The surface that this 90-residue minibinder covers is mostly helical, mixing nonpolar patches with acidic and basic side chains. It belongs to the pEK499-p136 HEPN domain-containing protein from Bradyrhizobium. All structures and outcomes here come from computer prediction, with no experiment behind them.

Target sequence: MALTKLQRKLITEIEHIASSAGQDYRHIEEYEEAARTPKLRIIKKQMIIGDVVALYTLADELLSNVICHVYFKKPGKGFSYKALWRTKKFSAFAYHVLDNLYPLQKMSLIHEIKPVPKNIRDTLNRLNALRNALAHSFFPENRKSYRETKAVTYKDHDIFSNEGFDLFATDGQELIDYLLERAYGVKPDSF

Starting binder: SNEAVFRFIDKFLKKLVEDTEEENDDDKKYKKQLKELIKKGKRLEKAGIPLAEAAAAFAEVGRQTNDSQIKLAVAVIVQQLKYPNHKQNS

Computed backbone of the complex, before any changes:
């Protein structure tokens, strides 16, 4: 049986994105031999950048929820982030305060209220530096000093190596687990 | 272990249900979606499918909903299902 109409539409959209970037690794053998390795390297780079951005964004959302828990939780009641967004008072707080705080500023705030372990604070610092370095590596020609391109690293390993990526993923998950406990009171099972 | 990851997902979603007072129909719909996610997690764990396939199944729920809090819950779940070897070392 042929693909459904929705499946064909999604494939077309994915191919449009991949064609725009020249990055359809599933059909890599259809490219000239000399182009295959550079294209695969670009695809790998883009996948890793996507993971870094996704984790950093999730951490930022969870940091906001920790702050909300601190300032809006009523004693003796369950705390719903969904219900909180319905109120104009909270919407004003979110729009004018939370949206103006960077993740490191949010971390500083929650640390002042209840100390955050140093390894967690250091992880967010490293993730912030990593995310910024990756943003600058997209536009090296906008900064003349980047003509001598340095490797983007995490804990002294190239982020695009297995070692660098694995260290990032491990530290990132540890940060997310910590923030989930602070925001929701839920801890992963002990090992 | 896969069991530990699914146990966390269950605890997390149940915490969200517990914390939601039903003030209106939107809260009822939100709680219903959370309970459906709880059932999905139990079904996927029992079926023994790879964590990456479980992550994809949860991600589809996030894509289909317009509820930002369901999308966030799904993002948390997908993150917990990613990189299981790294999870064991945390």
């Amino acid at each position: 049986m042929a693909l459904t109409k929705l499946q064909r539409k999604l494939i077309t959209e994915i191919e449009h994105i991949a064609s725009s970037a020249g990055q359809d690794y599933r059909h890599i053998e259809e490219y000239e031999e000399a182009a295959r390795t550079p294209k695969l390297r670009i695809i790998k780079k883009q996948m890793i950048i996507g993971d870094v951005v996704a984790l950093y964004t999730l951490a930022d959302e969870l940091l906001s929820n920790v702050i909300c828990h601190v300032y809006f939780k009523k004693p003796g009641k369950g705390f719903s982030y969904k219900a909180l967004w319905r109120t104009k008072k909270f919407s004003a707080f979110a729009y004018h305060v939370l949206d103006n705080l960077y993740p490191l500023q949010k971390m500083s705030l929650i640390h002042e209220i209840k100390p955050v372990p140093k390894n967690i604070r250091d992880t967010l610092n490293r993730l912030n530096a990593l995310r910024n370095a990756l943003a600058h590596s997209f536009f090296p020609e906008n900064r003349k000093s980047y003509r001598e391109t340095k490797a983007v690293t995490y804990k002294d390993h190239d982020i695009f190596s297995n070692e660098g990526f694995d260290l990032f993923a491990t530290d990132g998950q540890e940060l997310i687990d910590y923030l989930l406990e602070r925001a929701y009171g839920v801890k992963p099972d002990s090992f | 272990s896969n069991e530990a990851v699914f146990r966390f997902i269950d605890k997390f979603l149940k915490k969200l249900v517990e914390d939601t007072e039903e003030e209106n129909d939107d809260d009822k719909k939100y709680k219903k979606q959370l309970k459906e996610l709880i059932k999905k997690g139990k079904r996927l764990e029992k079926a023994g499918i790879p964590l990456a396939e479980a992550a994809a199944a949860f991600a589809e729920v996030g894509r289909q909903t317009n509820d930002s809090q369901i999308k966030l819950a799904v993002a948390v779940i997908v993150q917990q299902l990613k990189y299981p070897n790294h999870k064991q070392n945390s």

Initially, binder helix 1 lies against target Y184 and V186, helix 2 and nearby loops meet target K82 and R86, and helix 4 runs past target L58, Q173 and L180. Each variant is made from the best design so far and compared with it. All mutations are in the binder.

## Variant 1: E23K/Q69H

E23K/Q69H is predicted to be harmless. Lysine in the loop at 23 gives up glutamate's salt bridge to target R86. In helix 4, histidine keeps glutamine's contact with target K82 but loses Y81. These losses appear affordable, but without a gain the starting design stays.

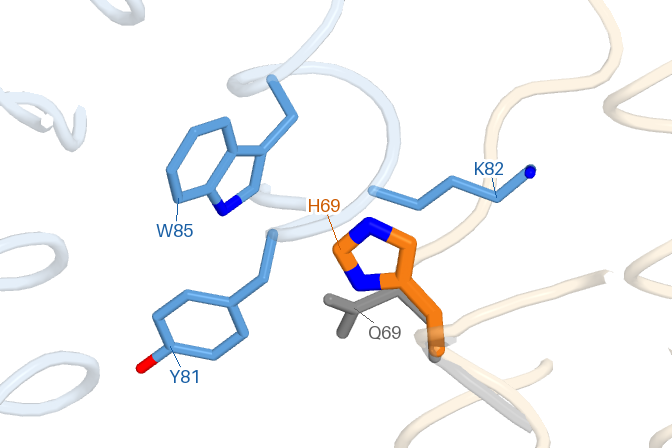
Q69H near target Y81, K82 and W85, with the old side chain gray, the new one orange and target residues blue. In every panel, a dashed line is a polar contact in that particular model; a bond that most other predictions lack is treated as absent in the text.

## Variant 2: K15V/E23D

Predicted binding is weaker with K15V/E23D, and the pair is dropped. Valine in helix 1 keeps lysine's contact with target V186 and adds Y184, while the shorter aspartate loses the bridge to target R86. Variant 1 tolerated losing that bridge, so suspicion falls on valine, whose branched side chain suits helices poorly, although neither mutation is tested alone.

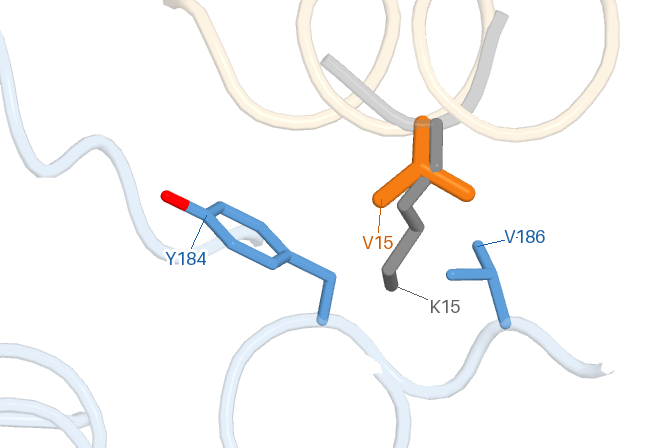
K15V beside target Y184 and V186.

## Variant 3: E21P/Y83W

E21P/Y83W is predicted to bind better and becomes the best design so far. Loop residue E21 only grazed target K77, whereas proline rests on target A83. In helix 4, tryptophan trades tyrosine's hydrogen bond to target D51 for packing against it, keeps F165 and A169, and adds L55 and F168. Broader nonpolar contact or a stiffer loop could each explain the gain.

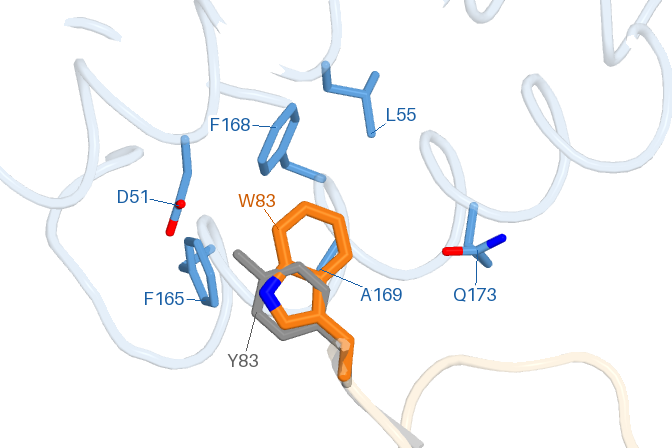
Y83W among target D51, L55, F165, F168 and A169.

## Variant 4: D19M/H86L

D19M/H86L is predicted to be very harmful and is discarded. Methionine in helix 1 extends aspartate's contact with target F79 to Y81 and Y184. In helix 4, histidine touched target D166, A169 and T170 and hydrogen-bonded to T170, but leucine retains only A169. Binder Q80 also loses its bond to target Q173. The lost polar contacts may outweigh the added packing.

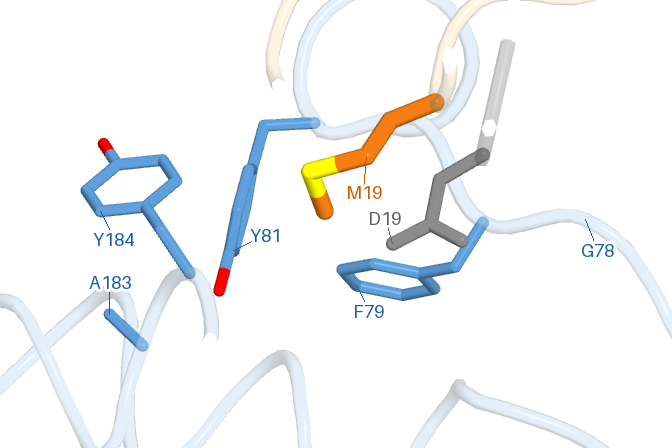
D19M near target F79, Y81 and Y184.

## Variant 5: E23Q/N24E

With E23Q/N24E, predicted binding is essentially unchanged, so neither is kept. Neutral glutamine loses the salt bridge to target R86, while glutamate at 24 packs against that arginine, which asparagine only brushed. Moving the negative charge along the loop brings no evident advantage.

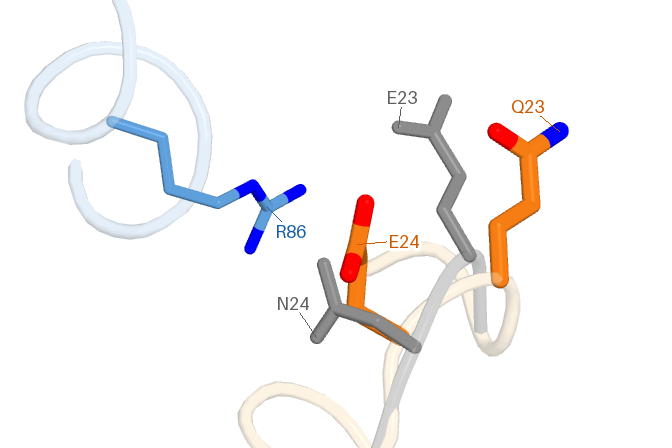
E23Q and N24E beside target R86.

## Variant 6: K11R/H86R

The K11R/H86R variant is predicted to bind worse and is set aside. In helix 1, arginine reproduces lysine's hydrogen bond to the target K187 backbone and its salt bridge to D189. At 86, arginine leaves target D166 and T170, bonding instead to Q173 and the A169 backbone. As with leucine, histidine's contacts are disrupted, which makes this position the likelier cause.

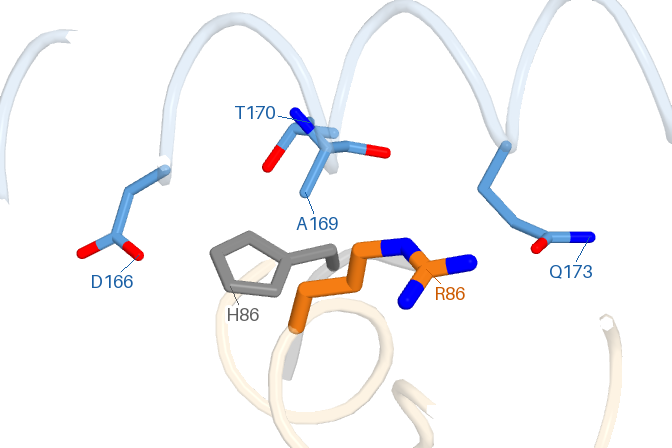
H86R near target D166, A169, T170 and Q173.

## Variant 7: N24D/Q69R

Predicted binding is much weaker for N24D/Q69R, which is not kept. Aspartate turns a glancing contact with target R86 into a salt bridge, but binder D27 loses its own bridge to that residue. Arginine at 69 gives up glutamine's packing on target Y81 and K82 and finds no stable partner. A positive charge may be unwelcome so near the target's lysine.

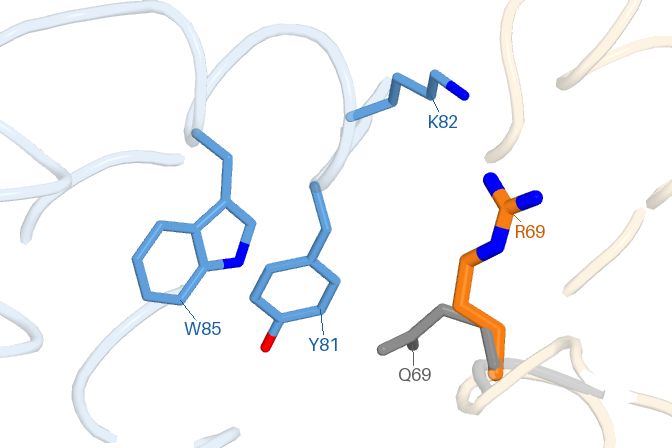
Q69R near target Y81, K82 and W85.

## Variant 8: K40L/G41A

K40L/G41A is predicted to be neutral, and the best design so far stands. Neither helix 2 position has a lasting target contact before or after. Alanine generally suits a helix better than glycine, but no benefit shows here.

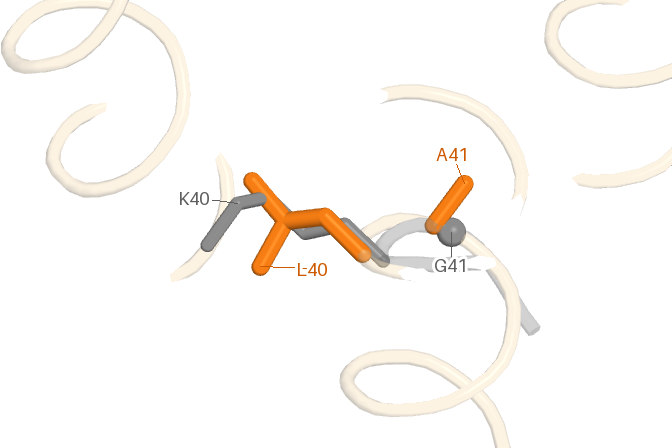
K40L and G41A, with no target residue close enough to draw.

## Variant 9: E23R

E23R alone is predicted to be harmless and is not adopted. Arginine loses the salt bridge to target R86 and makes no steady replacement contact. Even charge reversal is tolerated, so this bridge seems dispensable, perhaps because exposed ion pairs compete with water.

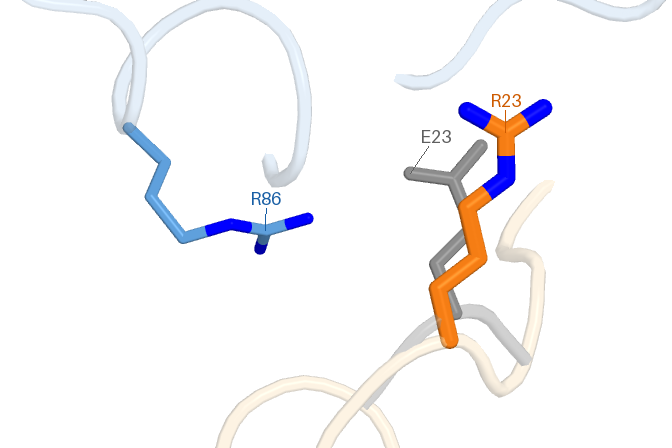
E23R beside target R86.

## Variant 10: Q69I

Q69I is predicted to be harmful and is rejected. The binder takes a different pose, with isoleucine on target F72, K89 and F93 instead of glutamine on Y81 and K82. A branched, nonpolar side chain may suit the original site poorly, and its new contacts belong to a less favorable arrangement overall.

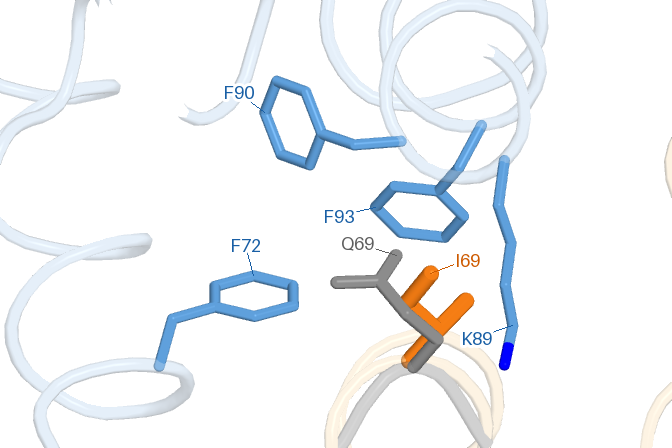
Q69I near target F72, K89 and F93, with the old binder laid onto the new pose.

## Variant 11: Q79H/Q80E

Q79H/Q80E weakens predicted binding and is left behind. Histidine preserves packing on target L58 and I176 but loses glutamine's hydrogen bond to Q173. Glutamate at 80 loses the bonds to target Q173 and D177 and places a negative charge near that aspartate. Removing this helix 4 hydrogen-bond network is a plausible cause.

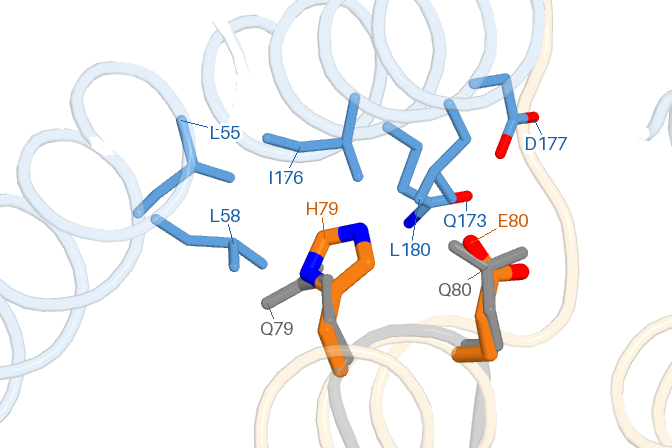
Q79H and Q80E near target L58, Q173, I176 and D177.

## Variant 12: N24W

N24W makes no appreciable difference to predicted binding and is not retained. Tryptophan lies against target R86, which asparagine scarcely reached. Aromatic rings can pair well with arginine, but this added loop contact seems to contribute little.

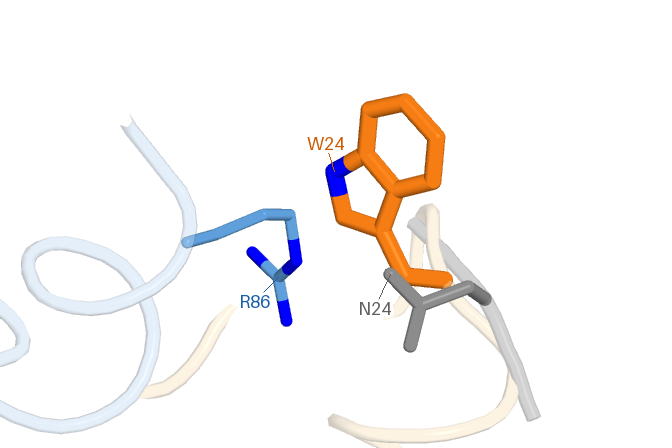
N24W beside target R86.

## Variant 13: P84A

P84A is predicted to be helpful, giving a new best design so far. Neither proline nor alanine steadily touches the target, but their neighbors shift. Binder W83 leaves target D51, L55 and F165 for T170 and Q173, and binder H86 gains F165. Proline lacks the backbone NH needed for helical hydrogen bonding, so replacing it probably lets helix 4 settle more favorably.

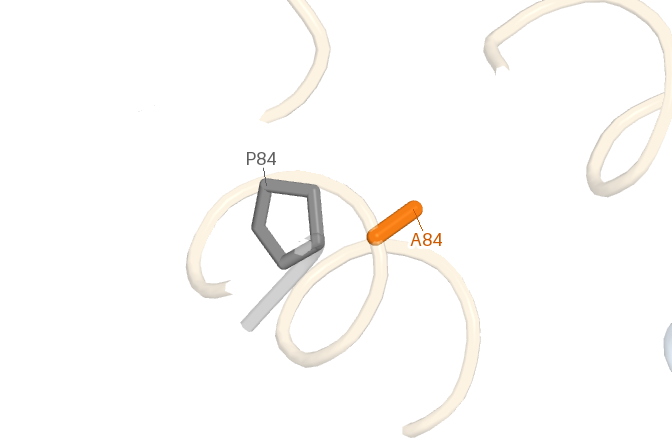
P84A, with no target residue close enough to draw.

## Variant 14: Q80N/W83N

Q80N/W83N is predicted to bind about as well and is not carried forward. The shorter amide at 80 still bonds to target Q173 but loses D177. Asparagine at 83 keeps only Q173 of tryptophan's target partners, leaving A169 and T170. With alanine at 84, a large ring at 83 appears unnecessary.

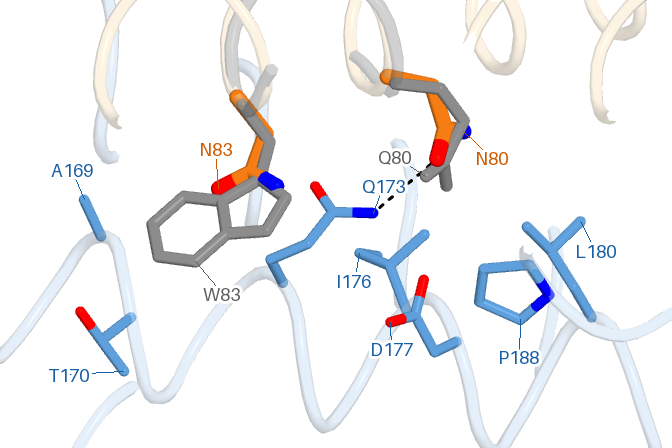
Q80N and W83N near target A169, T170, Q173 and D177.

## Variant 15: R7N/Q80E

Predicted binding holds steady with R7N/Q80E, and neither is adopted. Position 7 in helix 1 has no stable contact either way. Glutamate at 80 again loses the bond to target D177 and sits near its like charge, but now keeps the Q173 bond and touches P188. The loss in variant 11 may therefore reflect Q79H, the combination or the earlier proline at 84.

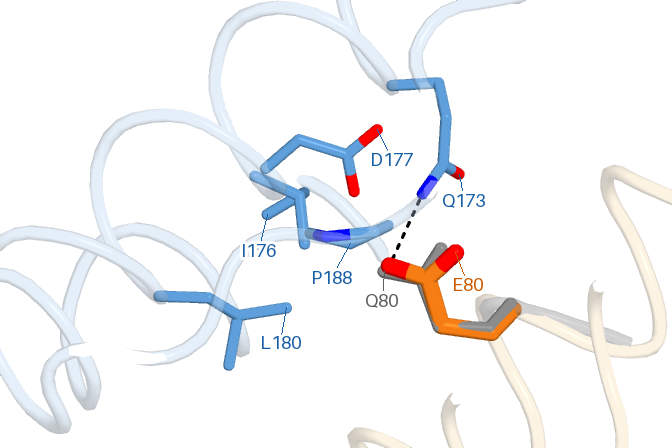
Q80E near target Q173, D177 and P188.

## Variant 16: W83F

W83F is predicted to be harmless, so tryptophan stays. Phenylalanine covers the same target residues, A169, T170 and Q173, which suggests that tryptophan's extra bulk adds little here.

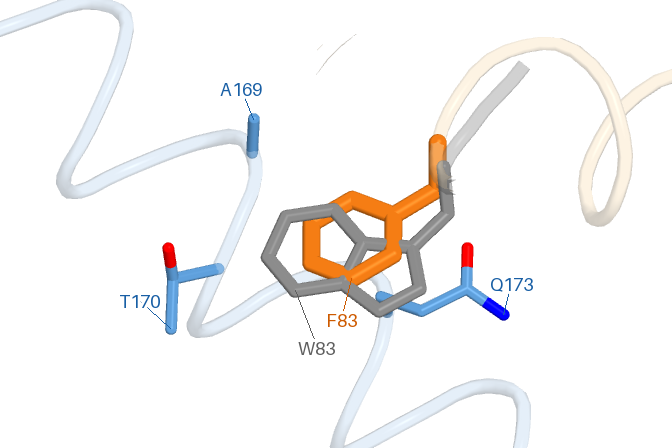
W83F against target A169, T170 and Q173.

## Variant 17: K11F/Q69H

Predicted binding is stronger with K11F/Q69H, and both are carried forward. Lysine at 11 by now only packs on target V186, and phenylalanine keeps that contact while adding F191, which binder F8 also reaches. Histidine at 69 keeps target K82 and exchanges Y81 for W85. Q69H brought no gain in variant 1, hinting that the aromatic cluster matters more, but K11F is never tested alone.

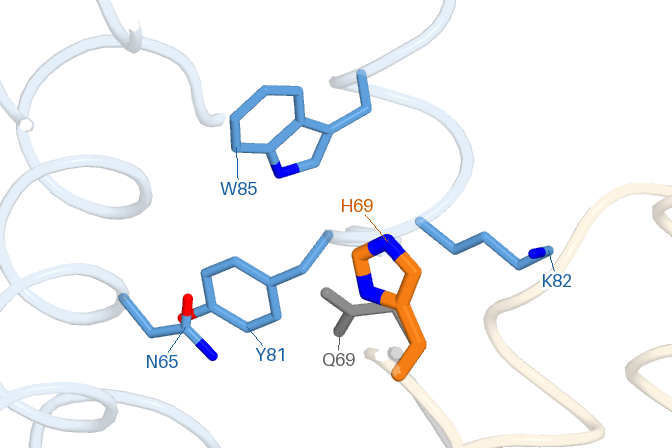
Q69H near target Y81, K82 and W85.

## Variant 18: F12N/N24L

F12N/N24L is predicted to bind worse and is discarded. The pose changes: F12 in helix 1 packed on target Y184, whereas asparagine merely skims H96 and N100. Leucine at 24 loses the faint contact with target R86. Since position 24 tolerated glutamate and tryptophan, losing the aromatic anchor at 12 is the likelier explanation.

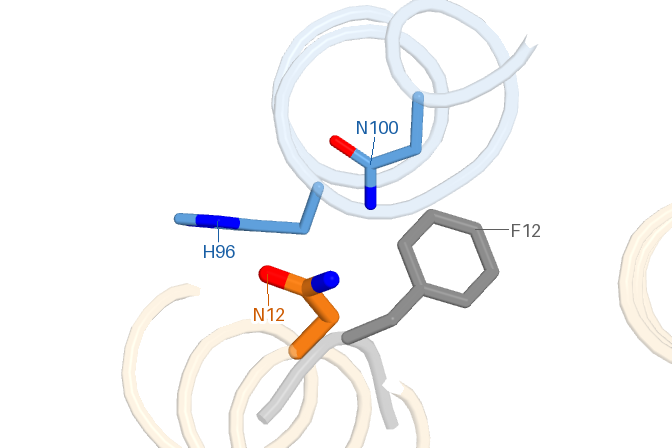
F12N near target H96 and N100, with the old binder laid onto the new pose.

## The resulting design

The best design overall is variant 17, carrying K11F/E21P/Q69H/Y83W/P84A. It is predicted to bind far better than the start, with a confidently modelled interface.

Final binder: SNEAVFRFIDFFLKKLVEDTPEENDDDKKYKKQLKELIKKGKRLEKAGIPLAEAAAAFAEVGRQTNDSHIKLAVAVIVQQLKWANHKQNS

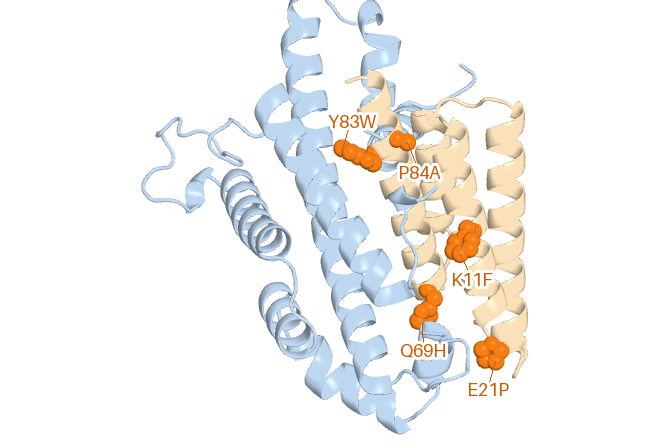
The final complex, with the target pale blue, the binder pale orange and side chains that differ from the start as orange spheres.

## What this target wants

The predictions favor aromatic side chains at binder positions 8, 11 and 12, covering the nonpolar patch of target Y184, V186 and F191. Along helix 4, they favor Q79 bonding to target Q173, H86 beside target D166, and alanine over proline at 84. Position 80 accepts several polar residues that keep the bond to target Q173, and 83 tolerates smaller side chains. Position 69 suits glutamine or histidine against target K82.

Binder D26 and D67 pair with target K82, binder D27 with target R86, and binder K82 with target D51, though none is tested by mutation. Binder positions 23 and 24 seem to offer little gain.

The predictions argue against isoleucine at 69. With less certainty, because these changes came in pairs, they also discourage arginine there, valine at 15, and replacing binder F12, Q79 or H86.